The surface this binder covers is built mostly from helices: one near the start of the target chain and a stretch near its end, where small and nonpolar side chains lie among polar and acidic ones. The target is a prephenate dehydrogenase from Alteromonadaceae, possibly a single domain of it, and the binder is a 119-residue nanobody. All the structures and binding effects described here come from computation, and none has been measured in a lab.

Target sequence: MLNILENIRQNLALAYEKAQECDQILDQLQQNGQGKFSAIFTDGFVTQATRFKPYVEEIAQDFYPYTQLSEAQQQQIEPQVLAAIVVKLEKVFSTQAKFQQSVSEAE

Starting nanobody: QVQLVESGGGLVQAGGSLRLSCAASGIGDNLEFMGWYRQAPGKERELVAGIYWRLGIPYYADSVKGRFTISRDNAKNTVYLQMNSLKPEDTAVYYCAAIDPDNLESLYWGQGTQVTVSS

Predicted starting complex, target first:
Amino acid sequence: MLNILENIRQNLALAYEKAQECDQILDQLQQNGQGKFSAIFTDGFVTQATRFKPYVEEIAQDFYPYTQLSEAQQQQIEPQVLAAIVVKLEKVFSTQAKFQQSVSEAE
Amino acid sequence: QVQLVESGGGLVQAGGSLRLSCAASGIGDNLEFMGWYRQAPGKERELVAGIYWRLGIPYYADSVKGRFTISRDNAKNTVYLQMNSLKPEDTAVYYCAAIDPDNLESLYWGQGTQVTVSS
Repeated sequence: MLNILENIRQNLALAYEKAQECDQILDQLQQNGQGKFSAIFTDGFVTQATRFKPYVEEIAQDFYPYTQLSEAQQQQIEPQVLAAIVVKLEKVFSTQAKFQQSVSEAE
Repeated sequence: QVQLVESGGGLVQAGGSLRLSCAASGIGDNLEFMGWYRQAPGKERELVAGIYWRLGIPYYADSVKGRFTISRDNAKNTVYLQMNSLKPEDTAVYYCAAIDPDNLESLYWGQGTQVTVSS
């Protein structure tokens, strides 16, 4: 049975990888003078950034304290805490996928 | 507006089985978690099993692993708890709970269903 904490860890690693890919494309678009950049997310994050990596870092900071708990303490994590982290991950993945699709169609 | 409707509780002898169900209405496709808590007499309410809805990942408390199985019908916003090899210490009121991603600070609760396991 897959542990929810291990699943979150794996998805954070994937989100970092995709953030690097998306941010390289955003860097290239900005170098080419294409458009004006604004915050990627207007809601749901404390971070305000024109790149994906800072948002993934916010999620990692939210998650890190729970990785430091003993296994007995991890059993006591309220589902609302983990659900909040999962919601942020899902927002990042959805937006990364839409961005990569829109770039692919424009090329 | 959100309602959780539980069913399936009852009296059963030790070693027996019960299947609980809980259907959520008024929450639409906005589920993040559904699961079961229980509260035995003189004890605090504890999380027993649940599903992180969008990931489809189940959780089980150590005390029920291998005996209880949680499952869902995604289209009906319904969760089921198959409870096998029941023990007297499983006697409790079982409460369905759900999390709406638009209100992550609180759980929605059902009314509870009694499970009694006789020795």

Residues are numbered straight along each chain, without an antibody numbering scheme. At the start, the nanobody's CDR2 loop spans both parts of the site, from the target's Ile4 and Asn7 to its Pro79 and Glu90, while CDR1 and CDR3 lie along Pro79 to Val87. Each round makes one swap in the parent sequence, meaning the best design so far, and is judged against it.

Round 1 tries Tyr52Arg in CDR2, and it is predicted to bind far worse. The tyrosine rests against the target's Ile4, Pro79 and Leu82, a nonpolar patch. Arginine yields no reliable pose, so its contacts are unknown, but a flexible, charged side chain is probably a poor substitute for a ring here.

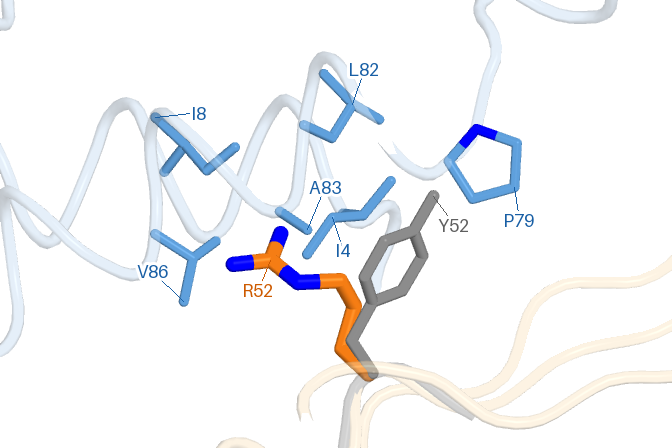
Tyr52Arg laid onto the parent's pose near the target's Ile4, Pro79 and Leu82, with the old side chain gray, the new one orange and target residues blue. The close-ups each come from a single predicted structure, whose polar contacts are dashed; a bond that most other predictions lack is treated as absent in the text.

Tyr59Pro, also in CDR2, is disfavored by the calculation in round 2. Tyr59 packs against the target's Gln75 and hydrogen-bonds to it, backbone included. With proline, the complex cannot be modelled confidently. Proline cannot make those bonds and also constrains the nanobody's backbone, and either could be responsible.

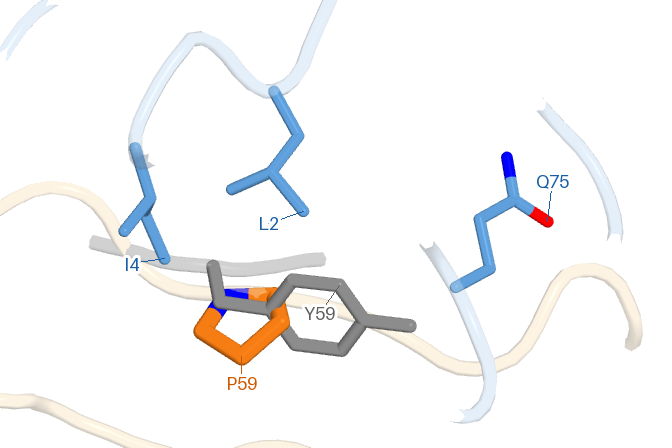
Tyr59Pro, with the target's Leu2, Ile4 and Gln75.

In round 3, Tyr52Lys is predicted to be severely damaging. Like arginine, lysine leaves no dependable pose. A likely reason is that the target's Ile4, Pro79 and Leu82, which suit the tyrosine ring, offer nothing to compensate a buried charge.

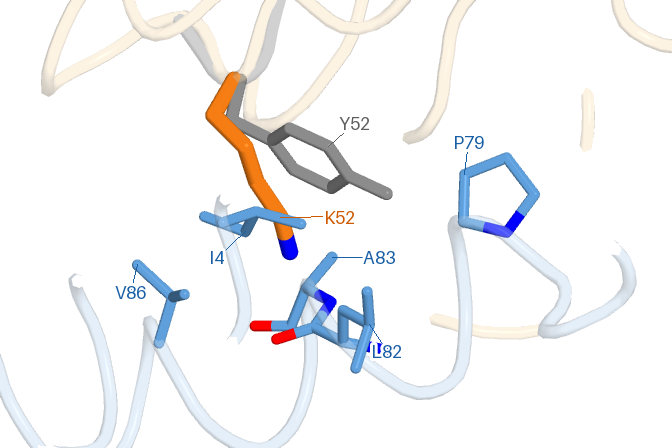
Tyr52Lys laid onto the parent's pose, near the target's Ile4, Pro79 and Leu82.

Round 4 brings Pro58Thr in CDR2, which the calculation favors. The proline has no consistent contact with the target, whereas threonine makes a backbone hydrogen bond to the target's Asn3. Elsewhere, the nanobody's framework residue Tyr37 gains a hydrogen bond to the target's Glu78, and Tyr52 gains one to the backbone of Pro79 while leaving Leu82. Removing proline frees a backbone NH and may let the loop settle differently. Thr58 joins the parent sequence.

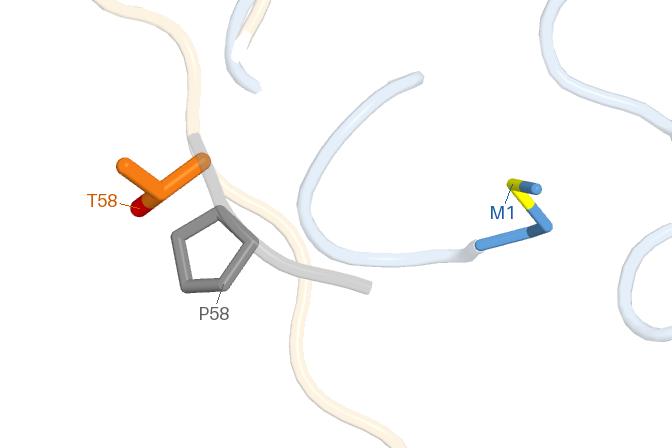
Pro58Thr, with the target's Met1.

Glu32His in CDR1 makes a poorer predicted binder in round 5. Glu32 touches the target's Val87 and sits close to the like charge of Glu90, so removing its charge looks sensible. But histidine only keeps the Val87 contact, while the nanobody's Arg54 loses its salt bridge to Glu90, Ile99 leaves Pro79 and Leu104 leaves Ala83. Those losses may outweigh the relief from repulsion.

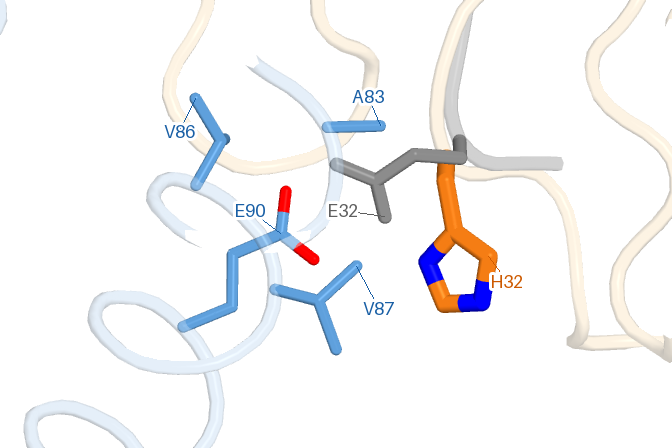
Glu32His, with the target's Ala83, Val86, Val87 and Glu90.

In round 6, Pro101Tyr in CDR3 is predicted to be advantageous. Proline makes no lasting contact here, but tyrosine reaches the target's Val87. Covering that nonpolar side chain with a ring plausibly explains the gain. The parent sequence now carries Thr58 and Tyr101.

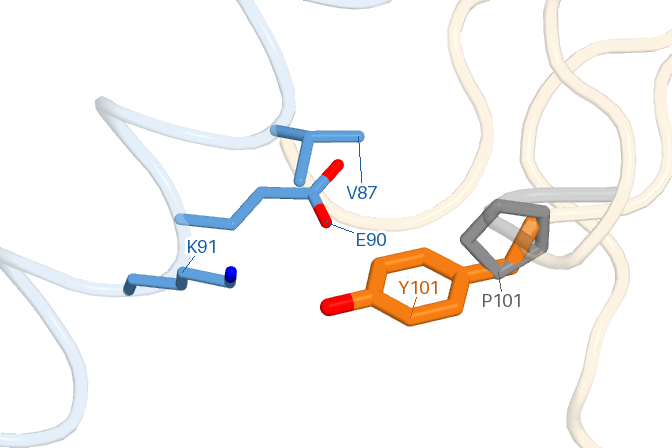
Pro101Tyr, with the target's Val87, Glu90 and Lys91.

Round 7 restores proline with Thr58Pro, and predicted binding is about the same. Threonine's backbone hydrogen bond, now to the target's Asn7, gives way to glancing contact with Ile4 and Asn7. The nanobody's Tyr37 also loses Glu78, and Leu104 loses Ala83 and Ala84. The contacts do not explain why this costs so little, but threonine's advantage seems smaller once Tyr101 is present. The parent keeps Thr58.

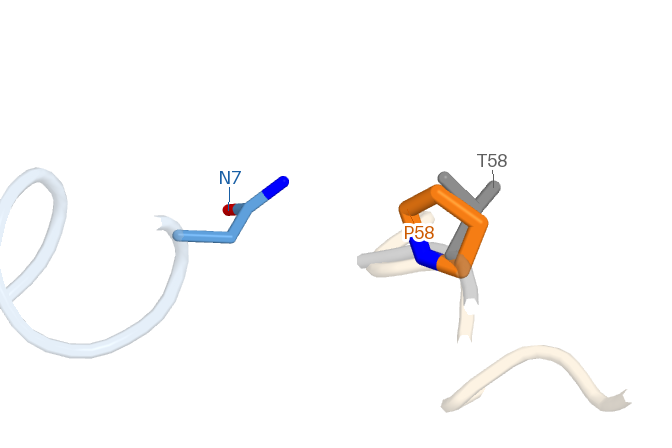
Thr58Pro, with the target's Asn7.

Ser106Phe in CDR3 is predicted to be tolerated in round 8, with no clear gain. Serine only grazes the target's Gln80, and phenylalanine finds no steady partner, so the extra bulk appears to go unused. The nanobody's Tyr37 and Leu104 again lose Glu78 and Ala84, respectively, at little apparent cost. Serine stays.

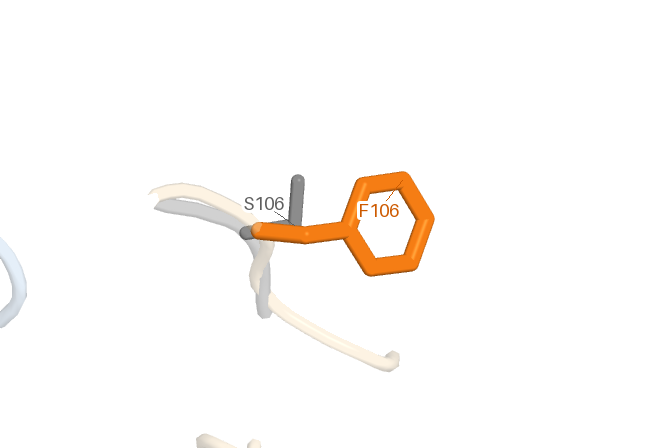
Ser106Phe, with no target residue close enough to be drawn.

In round 9, Phe33Ile in CDR1 is predicted to bind worse. Both side chains touch the target's Pro79, but the surroundings shift. The nanobody's Tyr59 gains contact with Pro79 as Ile99 loses it, Tyr52 leaves Ala83, and Tyr37 loses its bond to Glu78. A flat ring may fit against the proline and support its neighbors better than a branched side chain does.

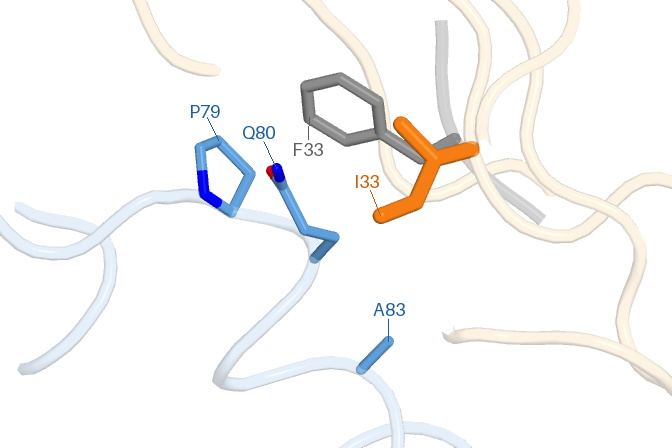
Phe33Ile, with the target's Pro79, Gln80 and Ala83.

The calculation strongly disfavors Tyr52Leu in round 10. In this parent, tyrosine contacts the target's Ile4, Pro79, Ala83 and Val86 and hydrogen-bonds to the Pro79 backbone. Leucine reaches Ile4, Leu82 and Ala83 but misses Pro79 and Val86, and the nanobody's Tyr37 and Leu104 lose Glu78 and Ala83, respectively. Being nonpolar is apparently not enough, and the site seems to need a ring's reach and shape.

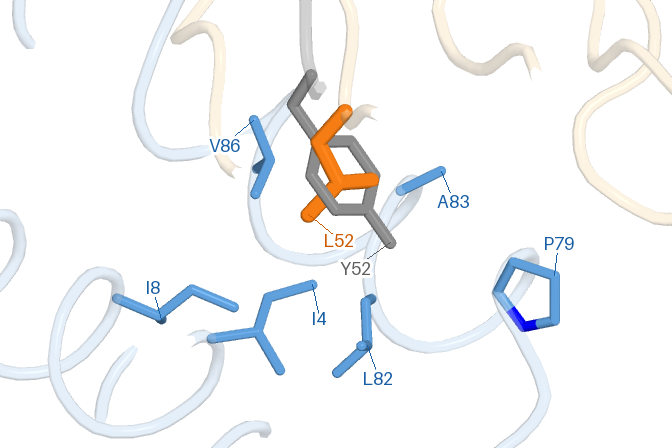
Tyr52Leu, with the target's Ile4, Pro79, Leu82, Ala83 and Val86.

Round 11 returns to Glu32His, and this time it is a better predicted binder. Where glutamate touches the target's Val87 and sits uneasily near Glu90, histidine packs against Ala83, Val86 and Val87 and hydrogen-bonds to Glu90 and the Ala83 backbone. The nanobody's Tyr101 now packs against Glu90 and bonds to it too, although Arg54 loses its salt bridge and Tyr52 leaves Ala83.

The only sequence difference from round 5 is Tyr101, which suggests that the two rings cooperate around Val87 and Glu90. A swap rejected in one background can be worth retesting after a nearby change. His32 joins Thr58 and Tyr101 in the parent sequence.

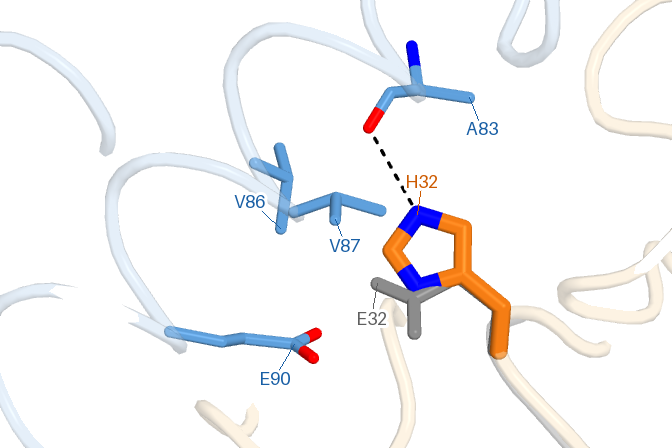
Glu32His, with the target's Ala83, Val86, Val87 and Glu90.

Leu104Phe in CDR3 is predicted to be damaging in round 12. Both residues lie against the target's Ala83, Ala84 and Val87, so the contacts do not account for the drop. Perhaps leucine already fills the available space and a rigid ring fits less comfortably.

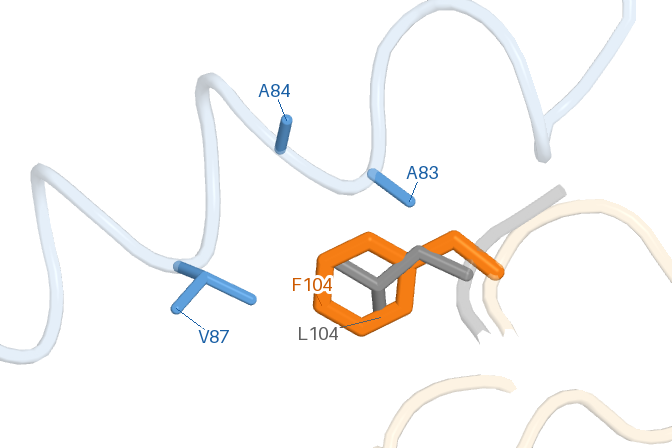
Leu104Phe, with the target's Ala83, Ala84 and Val87.

Round 13 retests Tyr52Leu in the new parent, where it is again a far poorer predicted binder. Tyrosine spans the target's Ile4, Pro79 and Val86 and bonds to the Pro79 backbone, while leucine now gives no trustworthy pose at all. His32 does not seem to lessen the need for a ring here.

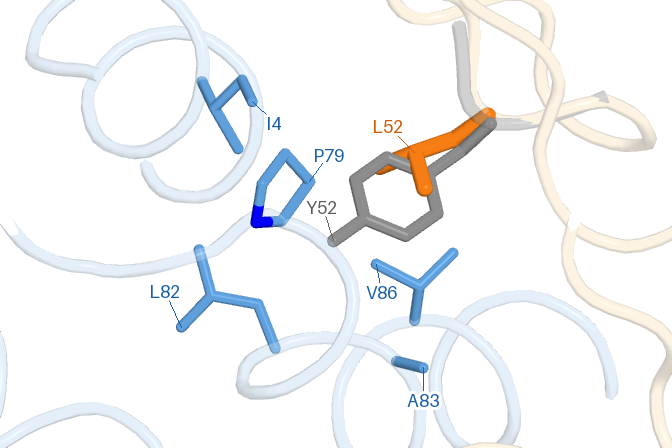
Tyr52Leu, with the target's Ile4, Pro79, Leu82, Ala83 and Val86.

With Leu104Tyr in round 14, the design is predicted to bind much worse. Tyrosine keeps leucine's contacts with the target's Ala83, Ala84 and Val87. However, the nanobody's Tyr101 loses its packing and hydrogen bond with Glu90, even as Arg54 regains the salt bridge. Both rings tried at position 104 fall short of leucine, and this larger, more polar one may also disturb the rest of CDR3.

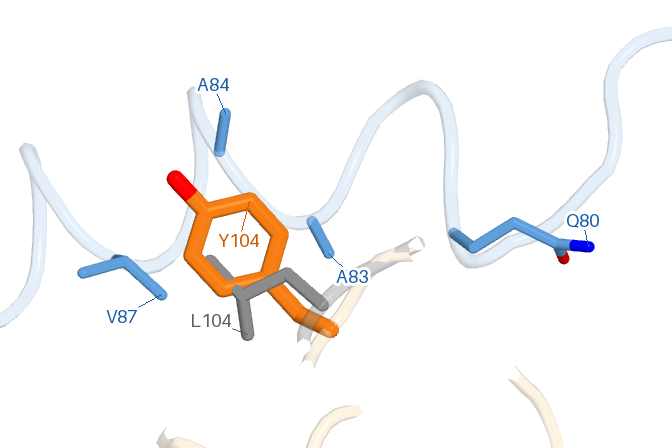
Leu104Tyr, with the target's Gln80, Ala83, Ala84 and Val87.

Tyr52Phe leaves predicted binding essentially unchanged in round 15. Without the hydroxyl, the hydrogen bond to the target's Pro79 backbone disappears, but the ring keeps Ile4, Pro79 and Val86 and adds Leu82 and Ala83. This suggests that the ring does most of the work, with extra packing perhaps making up for the bond. Tyrosine stays in the parent.

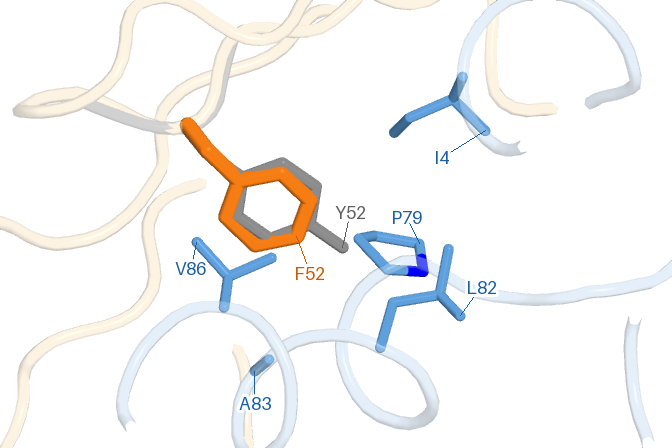
Tyr52Phe, with the target's Ile4, Pro79, Leu82, Ala83 and Val86.

In round 16, Ile57Thr in CDR2 is heavily disfavored by the calculation. Isoleucine lies along the target's first helix, against Ile4, Asn7 and Asn11, and the smaller, polar threonine keeps only Asn7. The nanobody's Leu55 picks up Val86, but His32 loses Val87 and its bond to Glu90. Nonpolar bulk at position 57 may help hold the whole interface in place.

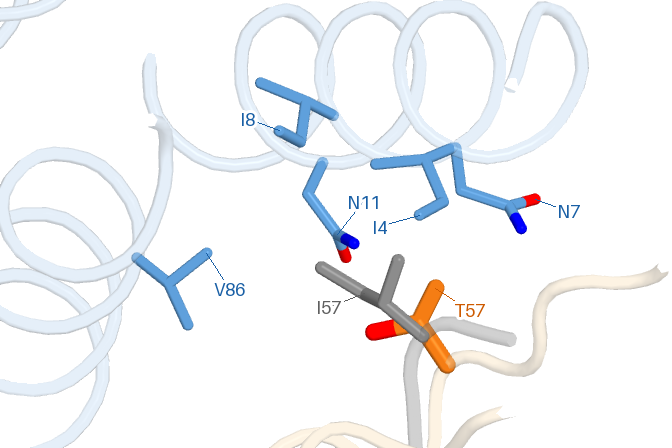
Ile57Thr, with the target's Ile4, Asn7, Ile8 and Asn11.

Leu55Tyr, in the same loop, is predicted to be very damaging in round 17. Leucine nestles against the target's Leu89, Glu90 and Phe93. Tyrosine keeps the latter two and bonds to the backbone of Ser94, but it gives up Leu89, and the nanobody's His32 loses its bond to Glu90. The new hydrogen bond seems a poor trade for leucine's fit.

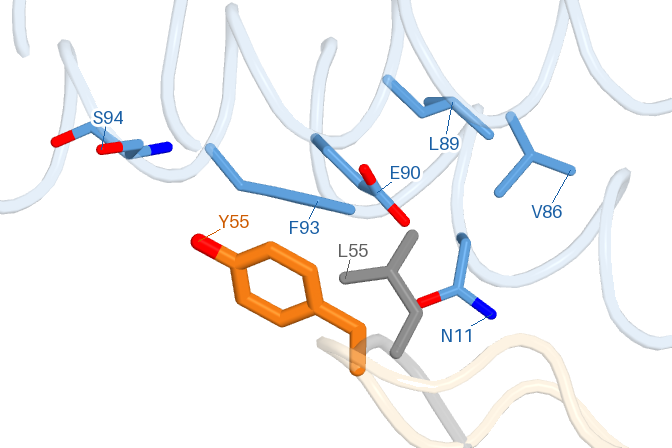
Leu55Tyr, with the target's Leu89, Glu90, Phe93 and Ser94.

Round 18 tries Ile57Gln, a much poorer predicted binder. Like threonine, glutamine keeps the target's Asn7 but loses Ile4 and Asn11. The nanobody's Leu55, Tyr59 and Tyr60 gain contacts with Val86, Asn3 and Met1, respectively, while His32 loses Val87 and its bonds to Ala83 and Glu90. A short and a long polar side chain give the same pattern, which points to isoleucine's nonpolar, branched shape as the thing that matters.

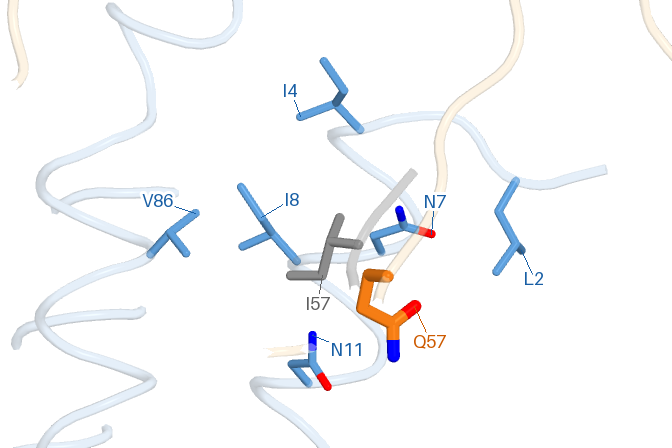
Ile57Gln, with the target's Ile4, Asn7, Ile8 and Asn11.

Tyr52Trp is predicted to bind worse in round 19. Tryptophan touches the same target residues as phenylalanine does, Ile4, Pro79, Leu82, Ala83 and Val86, and likewise lacks tyrosine's bond to the Pro79 backbone. The nanobody's Tyr59 also gains contact with Asn3. The contacts alone do not explain the drop, though the double ring may be too large for the site.

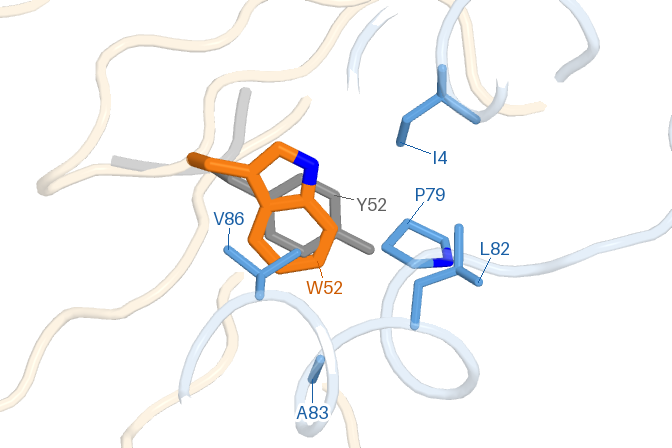
Tyr52Trp, with the target's Ile4, Pro79, Leu82, Ala83 and Val86.

The best design overall is the one from round 11, carrying Glu32His, Pro58Thr and Pro101Tyr. It is predicted to bind far better than the starting nanobody, and its interface is modelled with confidence.

Final nanobody: QVQLVESGGGLVQAGGSLRLSCAASGIGDNLHFMGWYRQAPGKERELVAGIYWRLGITYYADSVKGRFTISRDNAKNTVYLQMNSLKPEDTAVYYCAAIDYDNLESLYWGQGTQVTVSS

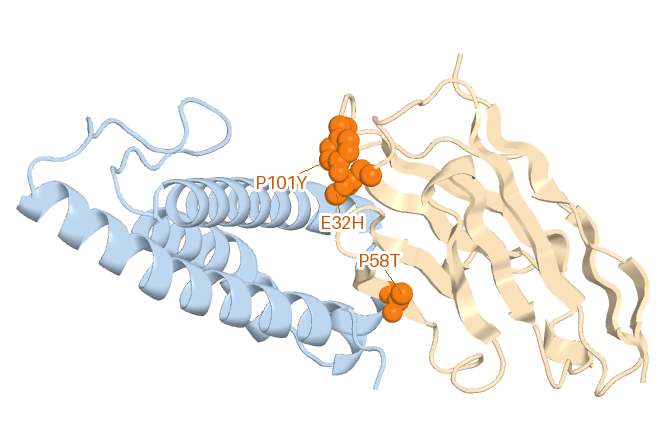
The whole final complex, with the target pale blue, the nanobody pale orange and the side chains that differ from the start as orange spheres.

For this target, the predictions favor a closely fitted, largely nonpolar core. Nanobody position 52 wants a single aromatic ring, tyrosine or phenylalanine, across the target's Ile4, Pro79 and Val86. Ile57 suits the first helix, Leu55 the patch at Leu89 and Phe93, Phe33 the ring of Pro79, and Leu104 the surface of Ala83, Ala84 and Val87.

Around the target's Val87 and Glu90, the calculations prefer rings that can both pack and hydrogen-bond: Tyr101, and His32 when Tyr101 accompanies it. That pairing is favored even at the cost of the Arg54 salt bridge. Threonine at nanobody position 58 helps early but appears less important later, and phenylalanine at 106 adds nothing.

The swaps predicted to harm binding are a positive charge, leucine or tryptophan at 52, polar side chains at 57, aromatic rings in place of the leucines at 55 and 104, isoleucine at 33 and proline at 59.